Biochemist: How does a binder hold on to helices where a small nonpolar patch lies among acidic and basic side chains? That is the problem posed by our target, a possible transcriptional regulatory protein from Mycobacteriales, or perhaps one domain of it.

The target sequence is: MALLLREAIGDTLRSARSGQGKTLREVSDSARVSLGYLSEVERGRKEASSELLAAICGALDVPLSQVLSEVSERLARREAPVAASEAALASTAGSLSGIDVATKVVIPQVRAMAAA

The starting binder, a nanobody, is: QLQLQESGPGLVKPSETLSLTCTVSGGSITLFDYAQGWIRQPPGKGLEWIGHINAFGRTDYNPSLENRVTISVDTSKNQFSLKLSSVTAADTAVYYCARFELIDDDSYELVVRGQGTLVTVSS

The two are predicted to dock like this:
């Protein structure tokens, strides 16, 4: 499935926000957009204008250029031929052959039980 | 293509600090979707998550180790490191550096690990 530009942008913004531990409310307040608008941008359902995108990046304290670089990398992963992508994953798994790679480990984060 | 390689001393004396470095090739450690970190496997036991650090410098550590663990990055060398202080024989294990992928706002999944390096804590 092709990745739309607005989806790649939304994913990148969400990753930057959650990676910093910021809430939708904190970022939307700082960027002067509604929480619902920011949520739709992150989900790839709305395309932010360049001015609003710059405001959101400012609220996230990341340069717009870095966001666009991350977006480009996401698009490039989807644009790679499927066979080459599968071979690259197999090669990575093969290079770990001295280590059991059949087991996936999910690491839940420990979080304070602060009441919402 | 993406490769992680552990380096550091294989023998550490009790009460000293275990120090390891992971060198990453074939990919950047600054991507927003990923965190880099460490797991270990003591002899005859299962894997134990030590901790990870994300692209923004936020760390998360196993609560059983958090008083003794520091994970840091050197983005200019595409490296990250582990320091585990005040080691005892219980810290003898194979240590793996690892890449974790963010799968929702507060969970990571192990997606790549290194070859592993045995660190023995002994007098």
């Amino acid at each position: 499935m092709a990745l739309l530009l607005r989806e790649a942008i939304g994913d990148t913004l969400r990753s930057a926000r959650s990676g910093q531990g910021k809430t939708l409310r904190e970022v939307s307040d700082s960027a002067r957009v509604s929480l619902g608008y920011l949520s739709e941008v992150e989900r790839g359902r709305k395309e932010a204008s360049s001015e609003l995108l710059a405001a959101i990046c400012g609220a996230l304290d990341v340069p717009l250029s870095q966001v666009l670089s991350e977006v480009s990398e996401r698009l490039a992963r989807r644009e790679a031929p499927v066979a080459a992508s599968e071979a690259a994953l197999a090669s990575t798994a093969g290079s770990l052959s001295g280590i059991d790679v059949a087991t996936k480990v999910v690491i839940p984060q420990v979080r304070a039980m602060a009441a919402a | 293509q993406l490769q992680l390689q552990e380096s550091g001393p294989g023998l550490v004396k009790p009460s000293e600090t275990l120090s390891l470095t992971c060198t990453v090739s074939g990919g950047s450690i600054t991507l927003f979707d990923y965190a880099q970190g460490w797991i270990r496997q003591p002899p005859g036991k299962g894997l134990e998550w030590i901790g990870h650090i994300n692209a923004f410098g936020r760390t998360d550590y196993n609560p059983s180790l958090e008083n003794r663990v520091t994970i840091s990055v050197d983005t200019s060398k595409n490296q990250f490191s582990l320091k585990l202080s005040s080691v005892t024989a219980a810290d003898t294990a194979v240590y793996y550096c690892a890449r974790f992928e963010l799968i929702d706002d507060d969970s990571y999944e192990l997606v790549v690990r290194g070859q592993g390096t045995l660190v023995t804590v002994s007098s």

Structural biologist: Nothing here is measured in a lab; the structures and the effect of every swap are computed predictions. Residues are numbered sequentially along each chain, with no antibody scheme.

Biochemist: Take Phe56→Ile/Asp106→Phe. In the binder's CDR2, Phe56 rests on target Ala16, Gly19, Gln20 and Val62, while Asp106 in CDR3 has no steady partner. Does this design enhance binding?

Structural biologist: No, predicted binding is reduced, so the starting design stays. The variant cannot be placed confidently on the target. Isoleucine may cover that patch less well than a flat ring, but either swap could be responsible.

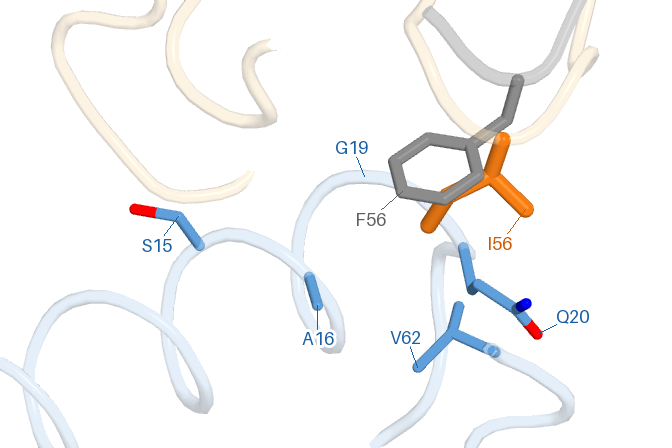
Phe56→Ile beside target Ala16, Gly19, Gln20 and Val62, with the old side chain gray, the new one orange and target residues blue. The close-ups each come from a single predicted structure, whose polar contacts are dashed; some don't hold up in repeat predictions, and the text doesn't count them.

Biochemist: Asp60→Asn removes a charge from a CDR2 residue with no lasting target contact. Gain, loss or wash?

Structural biologist: A predicted wash. The pose shifts and Asn60 hydrogen-bonds to target Thr103, but this brings no evident benefit, and the starting design remains the reference.

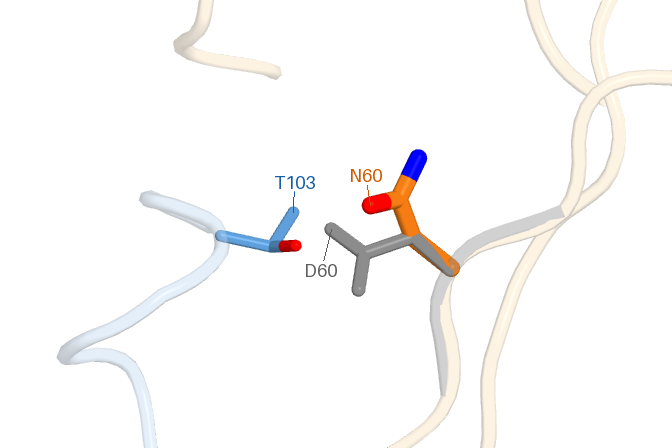
Asp60→Asn near target Thr103, with the old binder laid onto the new pose.

Biochemist: Leu31→Arg/Asp60→Asn pairs that swap with one in CDR1, where Leu31 lies against target Glu70. Would it improve on the starting design?

Structural biologist: Yes, a predicted improvement, and both swaps carry forward. Arg31 forms salt bridges with target Glu70 and Glu73, despite the target's nearby Arg74 and Arg77. As the pose shifts, the backbone of binder Thr30 bonds to target Gln66, while binder Asp33 loses its hydrogen bond to target Ser15 and approaches Glu70. Since Asn60 alone makes little difference, the gain probably comes from giving the glutamates a positive partner.

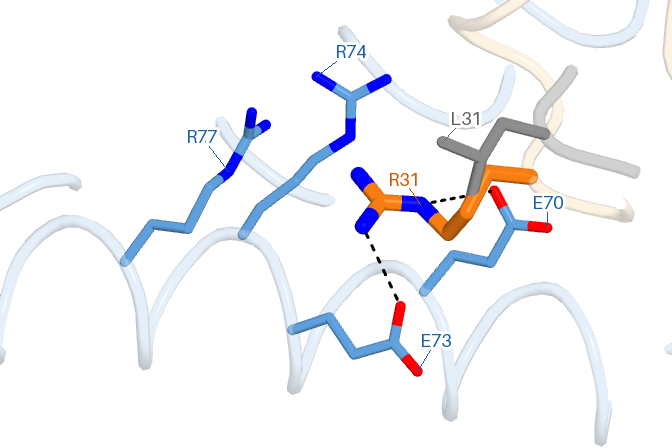
Leu31→Arg among target Glu70, Glu73, Arg74 and Arg77.

Biochemist: In CDR3, Leu110 has no consistent contact with the target. Does Leu110→Tyr leave binding intact?

Structural biologist: No, it is predicted to impair binding, so leucine stays. The binder shifts, bringing Tyr110 against target Ile99 and framework Trp49 against target Ile107. These added contacts don't explain the loss.

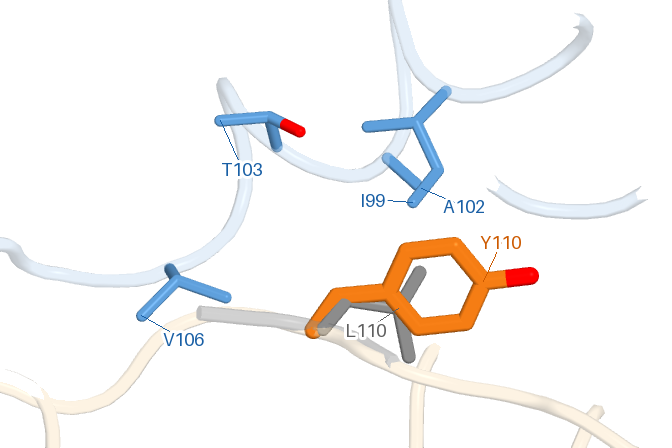
Leu110→Tyr near target Ile99, Ala102, Thr103 and Val106, with the old binder laid onto the new pose.

Biochemist: Phe32 in CDR1 nestles among target Thr12, Ser15, Ala16, Val62, Gln66, Val67 and Glu70, and its backbone hydrogen-bonds to Glu70. Would Phe32→Tyr lose grip?

Structural biologist: Yes, its grip is expected to loosen, and no reliable pose emerges. The added hydroxyl may lack room or a hydrogen-bonding partner in that pocket.

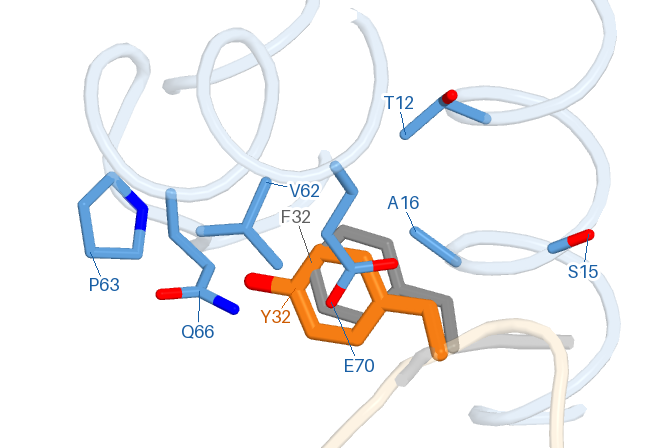
Phe32→Tyr amid target Thr12, Ser15, Ala16, Val62, Gln66 and Glu70.

Biochemist: Phe32→Gln offers the same pocket a flexible amide. Does that enhance binding?

Structural biologist: No, predicted binding falls sharply, and the binder's placement is uncertain. Glutamine presumably gives up the ring's broad surface while bringing a polar group that is costly to bury.

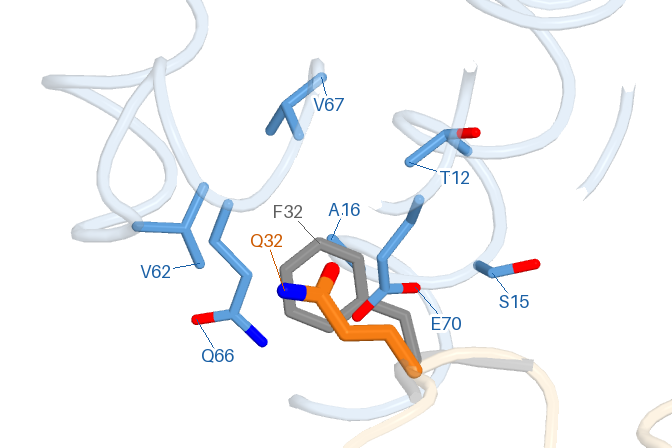
Phe32→Gln laid onto the earlier design's pose, near target Thr12, Ala16, Val62 and Val67.

Biochemist: Phe32→Leu keeps that pocket's occupant nonpolar. Is it a gain, a loss or a wash?

Structural biologist: A large predicted loss, again without a dependable pose, so Phe32 stays. Hydrophobicity alone seems insufficient. Tyrosine costs less than leucine, which suggests that the ring's size and flatness matter.

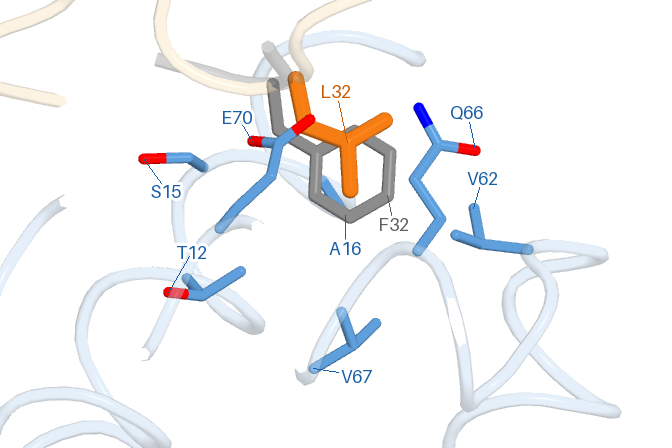
Phe32→Leu surrounded by target Thr12, Ala16, Val62, Val67 and Glu70.

Biochemist: Consider Asp33→Pro/Ser107→Leu. Asp33 in CDR1 forms salt bridges with target Arg74 and Arg77 but sits near Glu70, and Ser107 in CDR3 grazes target Lys104. Would this improve on the best design so far?

Structural biologist: No, it is a major predicted setback, with no trustworthy pose, and neither swap is kept. Proline cannot make those bridges and may distort the loop, though its effect cannot be separated from the leucine's.

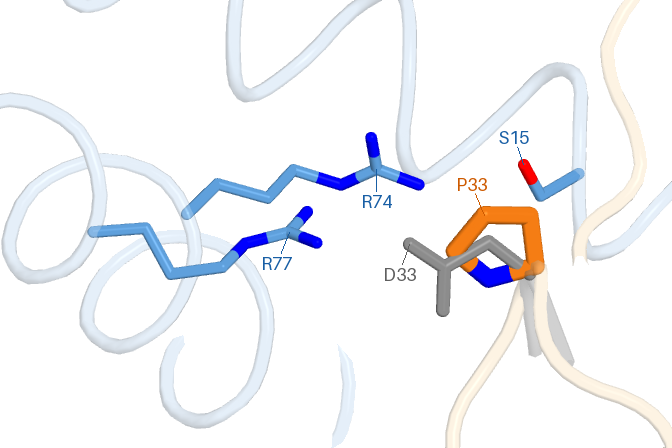
Asp33→Pro laid onto the earlier design's pose, beside target Ser15, Arg74 and Arg77.

Biochemist: Thr30 in CDR1 hydrogen-bonds to target Gln66 through its backbone. Does Thr30→Arg leave binding intact?

Structural biologist: Yes, and predicted binding improves, so Arg30 joins the best design so far. In a shifted pose, it keeps the backbone bond and adds a hydrogen bond to Gln66. The longer side chain's reach may help, as may its charge near the acidic part of that helix.

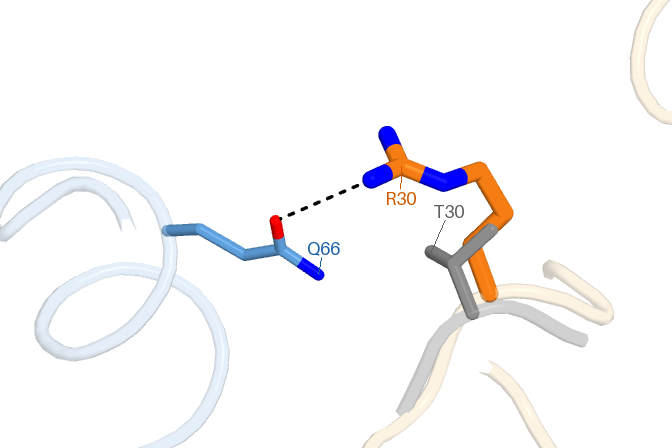
Thr30→Arg next to target Gln66.

Biochemist: Phe56→Tyr adds a hydroxyl to the CDR2 ring lying on target Ala16, Gly19, Gln20 and Val62. Would the binder lose grip?

Structural biologist: Yes, its modelled grip loosens greatly, and it has no well-defined pose. Phe56 stays. This single swap shows that the position is sensitive in its own right, perhaps because the patch cannot accommodate a polar tip on the ring.

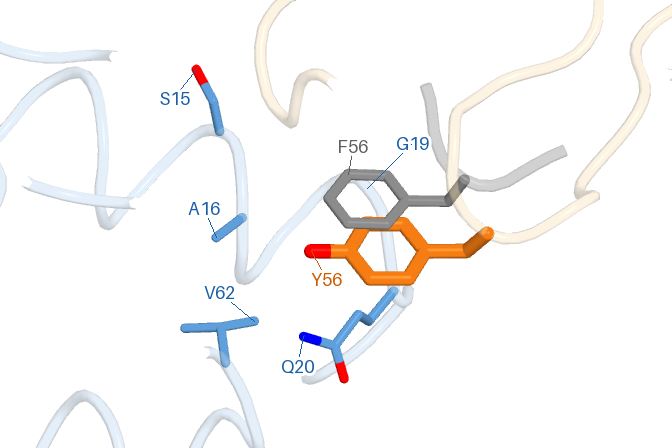
Phe56→Tyr beside target Ser15, Ala16, Gly19, Gln20 and Val62.

Biochemist: What about Arg31→Leu/Tyr108→Pro? Binder Arg31 pairs with target Glu70 and Glu73, while Tyr108 in CDR3 only brushes target Thr103 and Val105. Is binding enhanced?

Structural biologist: No, it is predicted to be much weaker, and both swaps are dropped. The binder adopts a different pose, with Leu31 scarcely reaching target Glu70 and Pro108 skimming target Ile107. Losing the salt bridges probably hurts, but proline could also reshape CDR3.

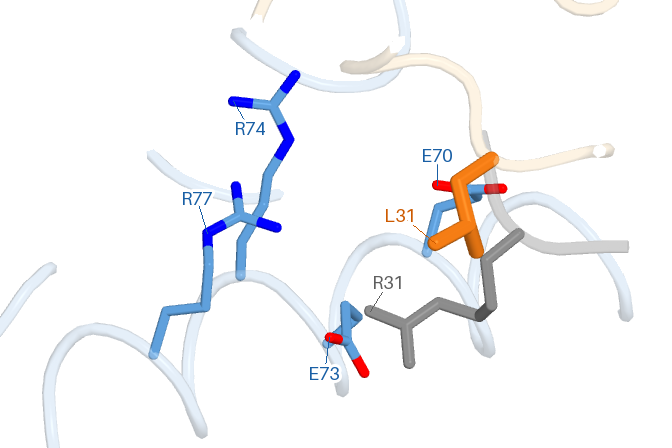
Arg31→Leu among target Glu70, Glu73, Arg74 and Arg77.

Biochemist: Asp33→Ser removes the binder carboxylate that bridges to target Arg74 and Arg77 and lies close to Glu70. Quick check: gain, loss or wash?

Structural biologist: A predicted gain, and Ser33 carries forward. It hydrogen-bonds to target Arg74. The pose adjusts so that binder Arg31 loses its bridge to target Glu70, keeps the one to Glu73, and no longer crowds Arg74 and Arg77. Relief of like-charge repulsion plausibly outweighs the lost salt bridges.

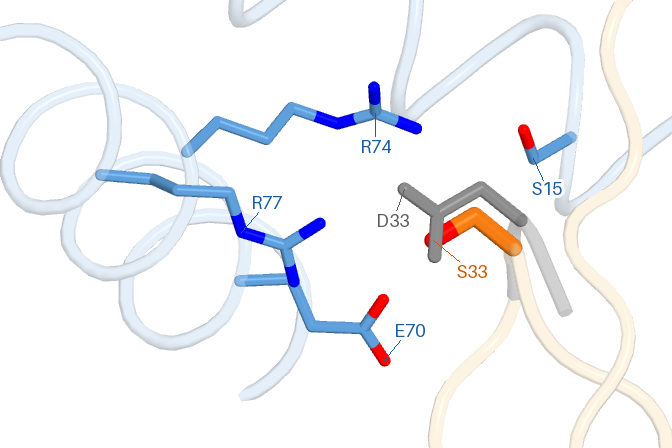
Asp33→Ser near target Ser15, Glu70, Arg74 and Arg77.

Biochemist: In Phe56→Ser/Leu110→Val, both side chains shrink. Binder Phe56 covers the patch around target Ala16 and Val62, and Leu110 by now leans on target Val105. Would this be an improvement?

Structural biologist: No, a severe predicted setback, so neither is adopted. Val110 still meets Val105, but Ser56 makes only glancing contact with target Gly19 and Gln20. With the pose shifted, binder Ser33 gains hydrogen bonds to target Glu70, and binder Asp105 loses its salt bridge to target Arg14. The missing ring is the likelier cause, although this pair doesn't isolate it.

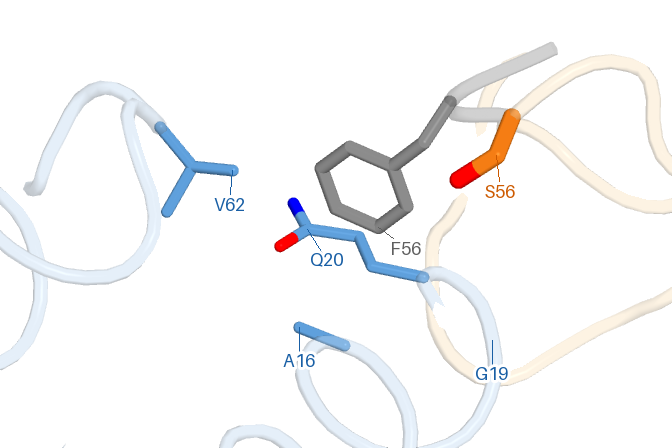
Phe56→Ser beside target Ala16, Gly19, Gln20 and Val62.

Biochemist: Ser33→Trp/Asp106→Trp adds bulk to two binder loops. Ser33 bonds to target Arg74, and Asp106 still has no regular partner. Does binding stay intact?

Structural biologist: No, computed binding is badly impaired, and the design is set aside. Trp33 lies against target Asp11 and Arg74, and Trp106 against target Ala112 and Met113. The binder moves, and its Asp105 loses a hydrogen bond to target Ser18. Either bulky ring might push it out of a better fit.

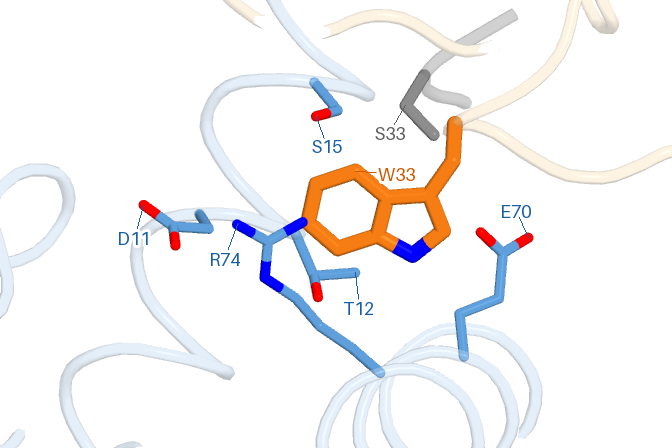
Ser33→Trp amid target Asp11, Thr12, Ser15, Glu70 and Arg74.

Biochemist: Binder Arg31 now rests on target Glu70 and bridges to Glu73, while Ser33 bonds to target Arg74. Would Arg31→Gly/Ser33→Asp lose grip?

Structural biologist: Yes, the predicted grip loosens, so Arg31 and Ser33 stay. Asp33 regains its bridges to target Arg74 and Arg77 and bonds to Ser15, but Gly31 hardly meets Glu70. In the shifted pose, binder Arg30 loses its backbone bond to target Gln66, Phe32 its contact with target Val67, and Asp105 its bond to target Ser18. Given the earlier designs, both swaps probably contribute.

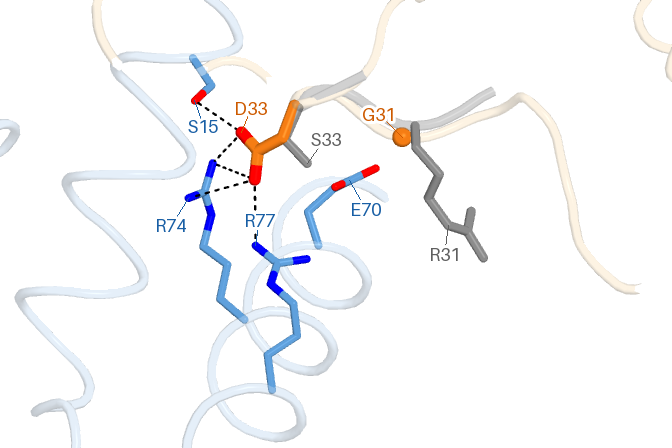
Arg31→Gly/Ser33→Asp near target Ser15, Glu70, Arg74 and Arg77, with the old binder laid onto the new pose.

Biochemist: Phe32→Ser replaces the binder's ring in the pocket lined by target Thr12, Ala16, Val62 and Val67. Does it enhance binding?

Structural biologist: No, it reduces predicted binding and is not kept. The pose shifts, and Ser32 touches target Ser15 and Ala16 and bonds to Glu70 through both backbone and side chain. That apparently cannot make up for the lost packing, including that on both valines.

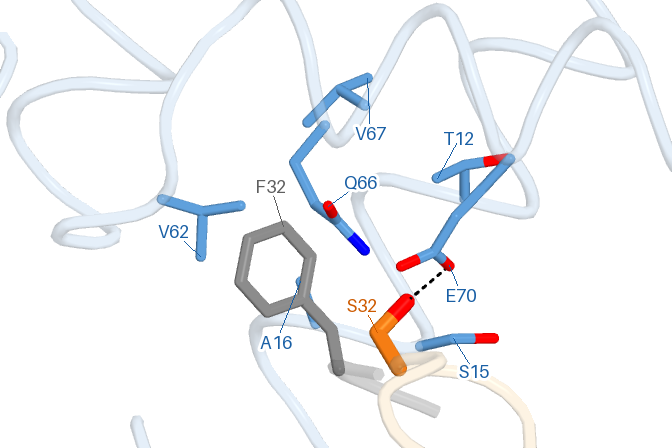
Phe32→Ser among target Ser15, Ala16, Val62, Val67 and Glu70.

Biochemist: Which design comes out best overall?

Structural biologist: The one carrying Thr30→Arg/Leu31→Arg/Asp33→Ser/Asp60→Asn. It is predicted to bind far better than the start, with moderate confidence in the modelled interface.

Its sequence is: QLQLQESGPGLVKPSETLSLTCTVSGGSIRRFSYAQGWIRQPPGKGLEWIGHINAFGRTNYNPSLENRVTISVDTSKNQFSLKLSSVTAADTAVYYCARFELIDDDSYELVVRGQGTLVTVSS

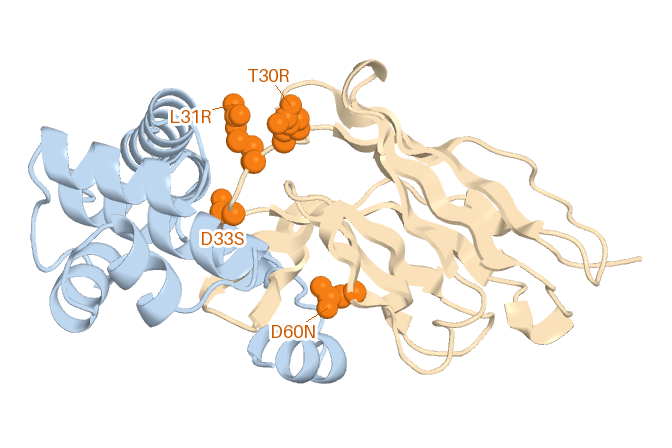
The whole final complex, with the target pale blue, the binder pale orange and the side chains that differ from the start as orange spheres.

Biochemist: So what does this target want from a binder?

Structural biologist: The predictions favor phenylalanine at binder positions 32 and 56, one in the pocket between the target's helices and the other on the adjoining patch around Ala16 and Gly19. Even tyrosine is a poorer fit at both. In CDR1 they favor arginine at 30, by target Gln66, and at 31, facing target Glu70 and Glu73. At 33, where the target's opposite charges meet, they prefer a small, neutral hydrogen-bonding residue.

Around that core, binder Asn54 and Arg58 bond to the target backbone at Gly19 and Gln20, and binder Asp105 pairs with target Arg14 and Arg17, though no swap tests these positions. Asn60 shows no benefit alone.

The predictions argue against replacing either phenylalanine, returning an acid to 33 or putting tyrosine at 110. Less certainly, since those swaps come in pairs, they also disfavor the loop prolines and tryptophans tried here. Extra contacts alone are no guide: a side chain has to suit both the shape of its site and all the charges around it.